# Mutating a nanobody against thiamine biosynthesis protein ThiS

The target is thiamine biosynthesis protein ThiS from a Deltaproteobacteria bacterium.

Target sequence: MRSQGLSEETLSIRVNGDLRPLAGGSTIADLLNELGLGARRMAIAVNRCVIPRSRYGEHLLEAGDRVEILEAVGGG

Starting nanobody, numbered sequentially along the chain: QVQLVESGGGLVQTGGSLRLSCAASGRTSSIYGVGWFRQAPGKEREFVSSIIWSDGITFYANSVKGRFTISRDNAKNTVYLQMNSLKAEDTAVYYCAAGPGPSSVMPFDDLYDYWGQGTQVTVSS

A model of the two together, with the target as the first chain:
């Protein structure tokens, strides 16, 4: 039975400087979906390392991770 | 090496506009990204905006979205920052920075290799 991810494995991460609870086992893609950003183009770094979009679904976030998210602005 | 020279700063009233330029010279083929940072007195330097040199994809700090526009002119090796609807909080020295990799679009100033000397922007009522 899957829990809501709010009990035993809730992690604390920082997103653009703000603390945020996150279910343990969450990927970058999961975080983006929670933030409503799943279809948007962006630049993302975890702990100052840029993570390519092809790896969002695989990159597991850990307690204490510092995530920077910049949304790309279209209209070039 | 790459040299960056900012220009276009000055004194402007609240609600006004300014356009900053960042002219790049030297080994400009090594540039991946160009960013603008700013530093107000007594504060840490903060990210404003960035652009990927080759394809023009842009990024903005939340505090400037909708008011500032970054752009480039490849023929002149120049990046611009159009600043509209200026507020007193925008008063700062603005720096242009550039670097060779994907981290040169992110808000981590220590990961940009090349820096200009800065141009002062002062917004008064």

All structures and binding changes here come from computational prediction rather than measurement.

## L111Y

Binder residue L111, in CDR3, only grazes the target's R48. With L111Y, the binder is expected to bind less tightly. The tyrosine does pack against R48, so the contacts alone don't explain the loss; perhaps the large ring is awkward to accommodate. The starting design remains the parent, the best design so far.

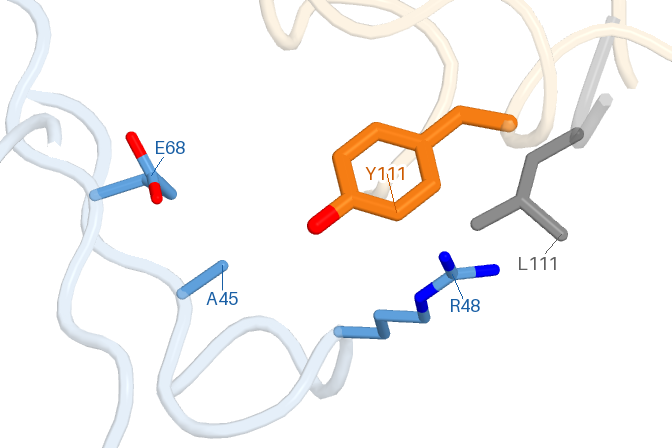
L111Y near target A45, R48 and E68, with the old side chain in gray, the new one in orange and target residues in blue. Dashes in these pictures mark polar contacts in a single prediction; the text counts only contacts that most of the models share.

## S103K

S103, also in CDR3, lightly brushes the target's V50. Comparing S103K with the parent on predicted binding, the advantage goes to the parent. The model can no longer place the binder with confidence. A long, charged side chain may be unwelcome beside a hydrophobic valine, and serine stays.

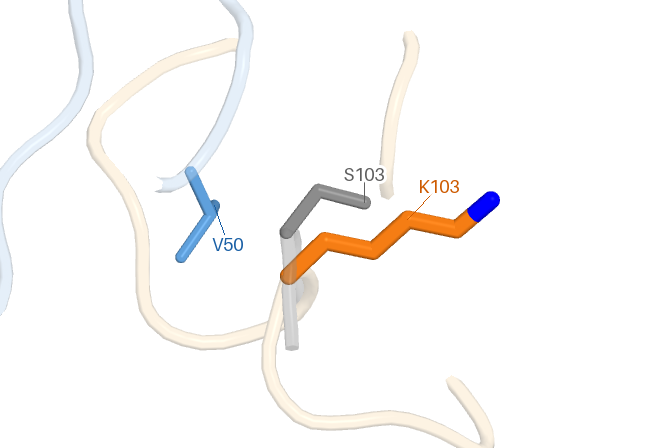
S103K beside target V50.

## T58E

T58, in CDR2, forms a backbone-to-backbone hydrogen bond with the target's V73 and another hydrogen bond to that residue's backbone. Variant T58E shows a predicted gain in affinity and becomes the parent. E58 keeps the backbone pairing and trades the other bond for packing against V73, while binder I57 picks up target A72. The longer side chain probably helps CDR2 settle along the target's C-terminal tail.

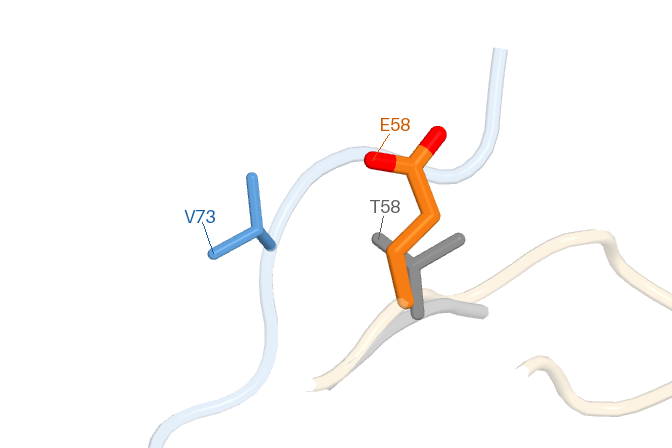
T58E beside target V73.

## F59R and L111Q

F59, in CDR2, rests against target A43, L70, E71 and A72, while L111 has just its slight contact with R48. If both mutations were made, binding would probably be severely compromised. No reliable binding mode emerges, and both are dropped. Putting a charge on that largely hydrophobic patch is the likelier culprit, though neither mutation is tested alone.

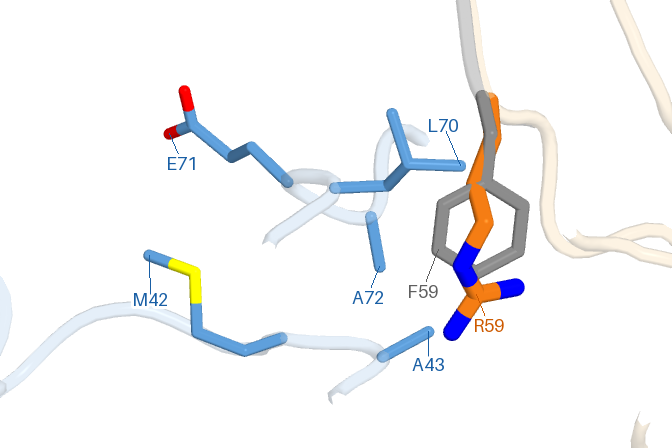
F59R among target M42, A43, L70, E71 and A72.

## P107V and F108Q

In CDR3, P107 sits against target L70, and F108 covers A45, R48 and E68. This variant is predicted to bind worse, so the parent stands. V107 reaches both E68 and L70, but Q108 loses A45 and only skims R48 and E68. Binder E58 also stops packing against V73. Losing the aromatic ring plausibly hurts, although removing the proline could loosen the loop too.

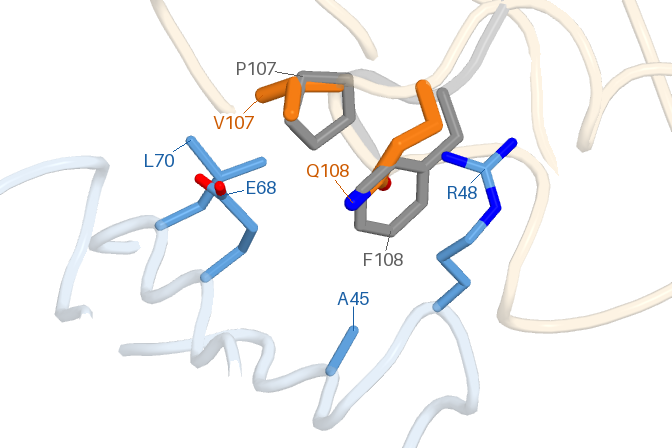
P107V and F108Q with target A45, R48, E68 and L70.

## M106F

In the parent, CDR3 residue M106 lies on target A43, I44, E68 and L70. The M106F variant performs better than the parent in the prediction and replaces it. F106 keeps those partners and adds A45 and V50, suggesting that a broad, flat ring covers this strand surface more fully. Elsewhere, binder D55 gains a backbone hydrogen bond with target G76, while binder Y60 and P107 lose their packing on V73 and L70, respectively.

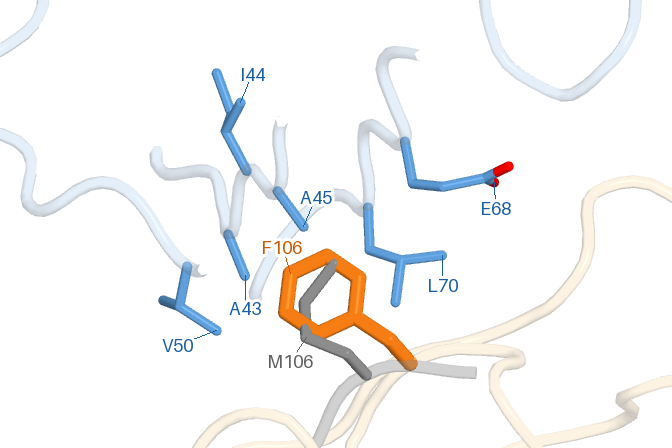
M106F against target A43, I44, A45, V50, E68 and L70.

## E58R

Binder E58 pairs backbones with target V73 and packs against it. With E58R, the binder is expected to bind about as tightly. Arginine preserves both interactions, and binder Y60 returns to V73. Since reversing the charge matters so little, the backbone bond and the side chain's nonpolar stem probably do the work. The parent keeps E58.

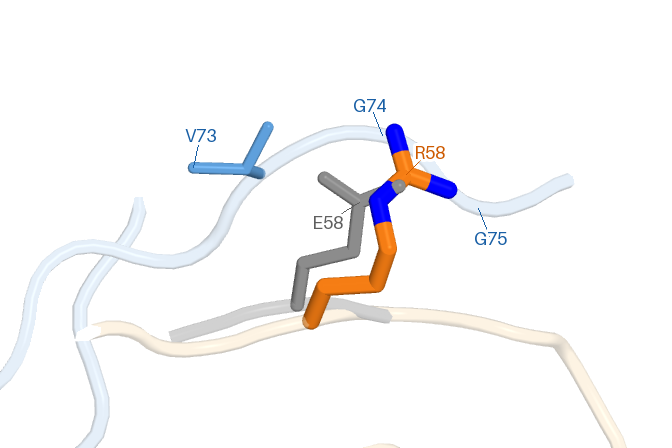
E58R alongside target V73, G74 and G75.

## I57V, S103D and F106L

Binder I57 leans on target A72, S103 grazes V50, and F106 spans A43, I44, A45, V50, E68 and L70. Set against this triple variant, the parent has a large advantage in predicted binding and is retained. The variant's position on the target is uncertain. Losing the ring at 106 is a reasonable suspect, but the effects can't be separated here.

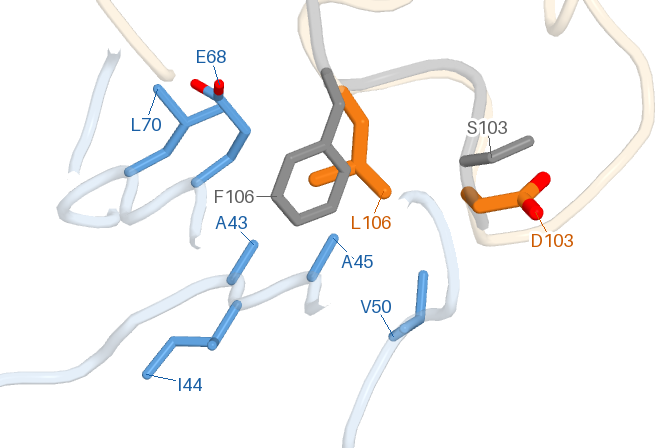
F106L and S103D near target A43, I44, A45, V50, E68 and L70.

## D55A and G56P

In CDR2, D55 makes a backbone hydrogen bond with target G76, and G56 lightly touches V73 and G75. The pair gives a computed loss in affinity and is discarded. A55 has no consistent target contact, and P56 merely brushes V73, G74 and G75. Binder F47 also loses L70, and E58 its packing on V73. Proline may distort the turn, though D55A could contribute as well.

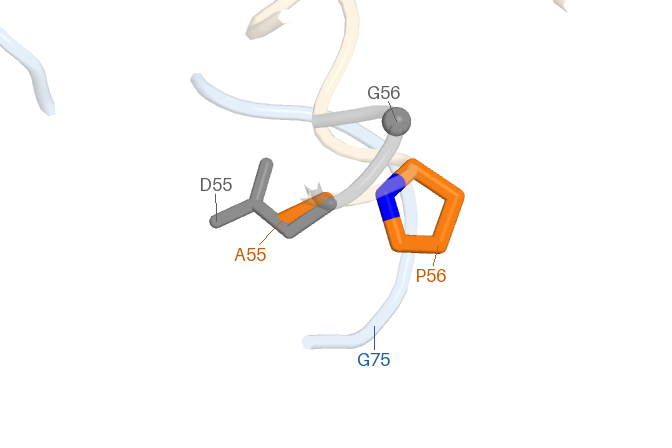
D55A and G56P near target G75.

## F106I

Binder F106 covers the target's A43–A45 strand along with V50, E68 and L70. If F106I were made, binding would probably be badly compromised. Isoleucine holds on to V50 alone. Binder F108 loses A45 and L111 loses R48, and the return of Y60 to V73 and P107 to L70 doesn't compensate. Hydrophobicity is apparently not enough, as a short, branched side chain can't span this surface. F106 stays.

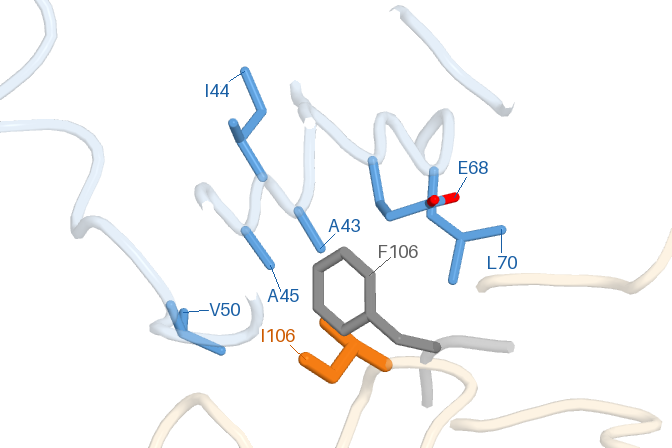
F106I facing target A43, I44, A45, V50, E68 and L70.

## S103D

Here the only change is at binder S103, which sits at the edge of target V50. The S103D variant is modelled to bind worse and isn't kept. Aspartate still just grazes V50, while binder L111 loses its packing on R48. Together with S103K, this suggests that the position prefers a small, neutral residue to either charge.

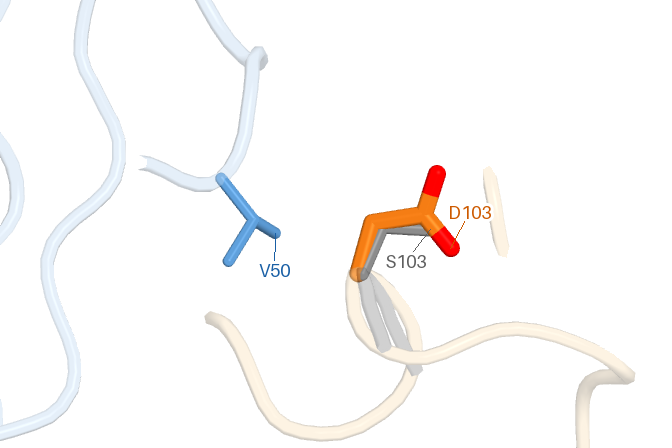
S103D beside target V50.

## L111G

In the current parent, L111 packs against target R48. The L111G variant is predicted to perform on par with the parent, which stays unchanged. Glycine makes no lasting contact with the target, so the leucine's packing seems to contribute little.

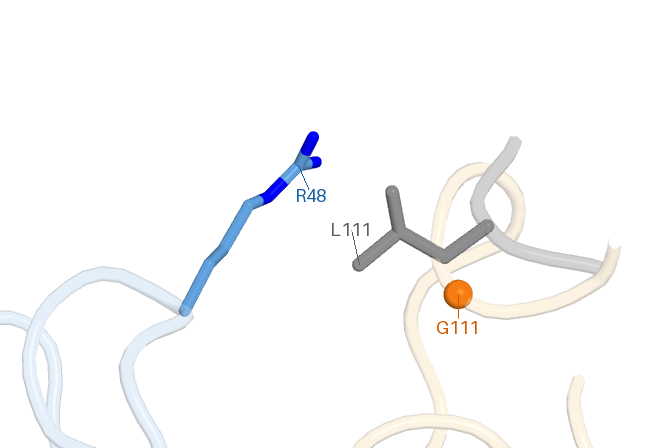
L111G near target R48.

## F108Y and L111K

Binder F108 lies across target A45, R48 and E68, and L111 rests on R48. With F108Y and L111K, the binder is expected to bind more tightly, making this the new parent. Y108 keeps the same partners, K111 only skims R48, and binder P107 gains contact with E68. A ring with a polar tip may suit this partly charged patch, but the gain belongs to the pair.

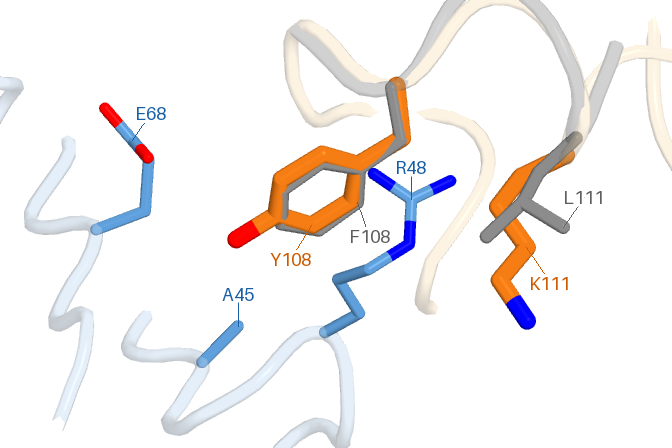
F108Y and L111K with target A45, R48 and E68.

## F106M

This mutation restores the starting methionine in place of binder F106, which contacts target A43, I44, A45, V50, E68 and L70. On predicted binding, the advantage is with the parent, so F106 remains. Methionine reaches only A43, E68 and L70, although binder Y60 and P107 regain V73 and L70. This supports the idea that the ring's wider coverage is what counts.

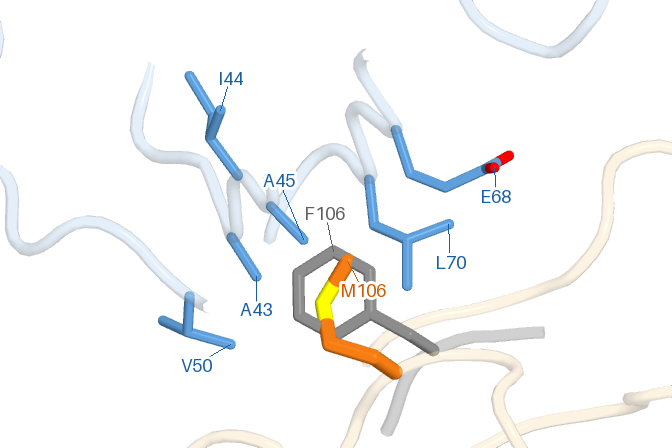
F106M against target A43, I44, A45, V50, E68 and L70.

## G56D, I57T and V105I

Binder G56 brushes target V73–G75, I57 packs against A72, and V105 in CDR3 grazes L70. This variant shows a modelled gain in affinity and takes over as parent. D56 lightly touches V73 and G75, T57 keeps A72, and I105 skims A43 as well as L70, while binder P107 loses E68. These small shifts don't explain the gain or single out any mutation.

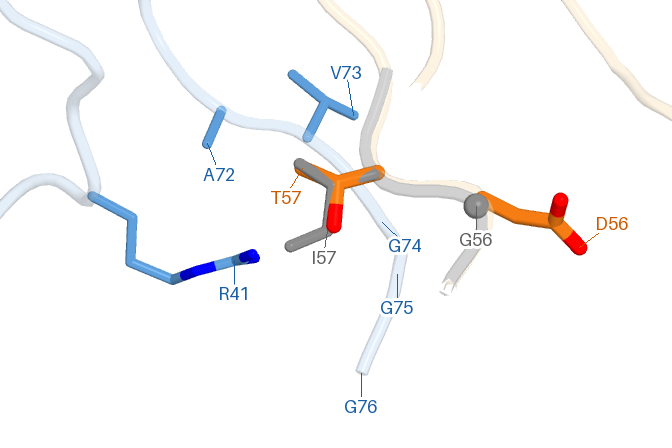
G56D and I57T near target R41, A72, V73, G74, G75 and G76.

## D56F, E58I and D110Q

Binder D56 grazes target V73 and G75, E58 bonds and packs with V73, and D110 in CDR3 forms a salt bridge with R48. If all three mutations were made, binding would probably be compromised, so the parent is kept. F56 and I58 make the same contacts as before, but Q110 only brushes R48. The lost salt bridge is the most visible explanation, though it isn't tested alone.

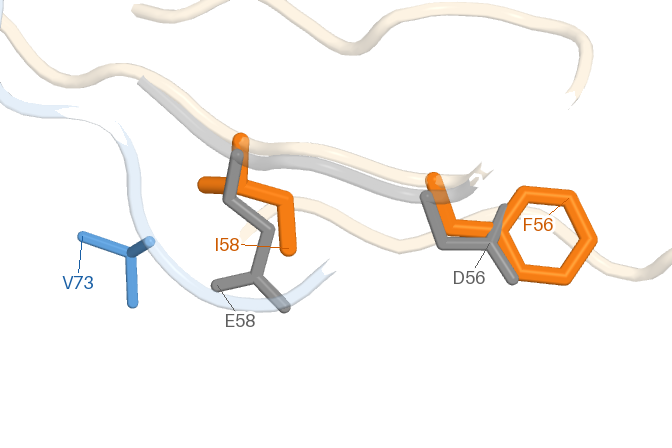
D56F and E58I beside target V73.

## Y108H

Binder Y108 packs against target A45, R48 and E68. The Y108H variant is predicted to bind worse, and tyrosine stays. Histidine keeps R48 and E68 and even hydrogen-bonds to E68, but it loses A45. The new bond apparently can't make up for a smaller, more polar ring.

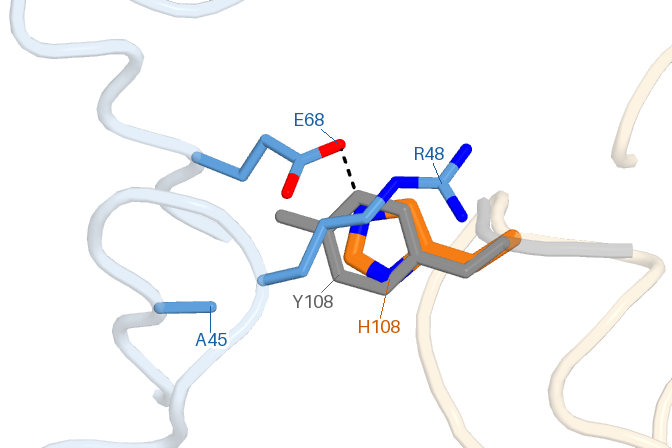
Y108H with target A45, R48 and E68.

## What this target wants from a binder

The best design carries G56D, I57T, T58E, V105I, M106F, F108Y and L111K. It has a confidently modelled interface and is predicted to bind far better than the starting nanobody.

Final sequence: QVQLVESGGGLVQTGGSLRLSCAASGRTSSIYGVGWFRQAPGKEREFVSSIIWSDDTEFYANSVKGRFTISRDNAKNTVYLQMNSLKAEDTAVYYCAAGPGPSSIFPYDDKYDYWGQGTQVTVSS

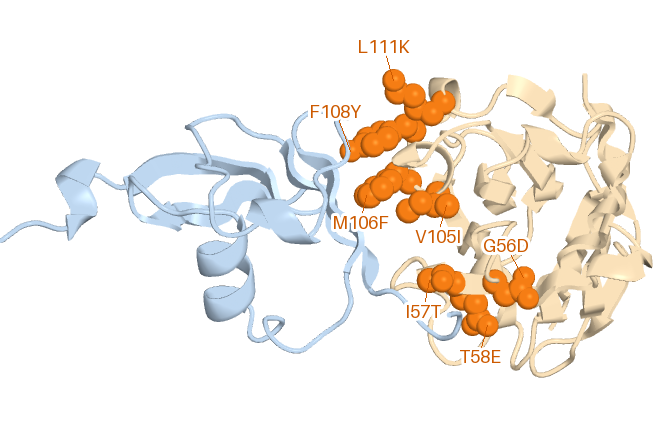
The final complex, with the target in pale blue, the binder in pale orange and side chains that differ from the start as orange spheres.

The predictions favor aromatic rings over the target's exposed strands. The clearest case is phenylalanine at binder position 106, covering A43–A45, V50, E68 and L70. Position 108 suits tyrosine or phenylalanine, large enough to reach target A45. Binder F59 is worth keeping over A43 and L70–A72, with F47 on L70 and P102 on V50.

Along the target's tail, they favor a backbone hydrogen bond from binder position 58 to V73, with a long side chain of either charge, while binder T57 rests on A72. Salt bridges flank the site, from binder D110 to target R48 and from framework K65 to target E71, though the latter is never tested. Position 111 needs no target contact, and K111 even sits near the like-charged R48.

The predictions disfavor isoleucine or methionine at 106, histidine at 108, charge at 103 and tyrosine at 111. Arginine at 59, proline at 56, leucine at 106 and removal of the D110 charge also look risky, but that evidence comes only from combined mutations.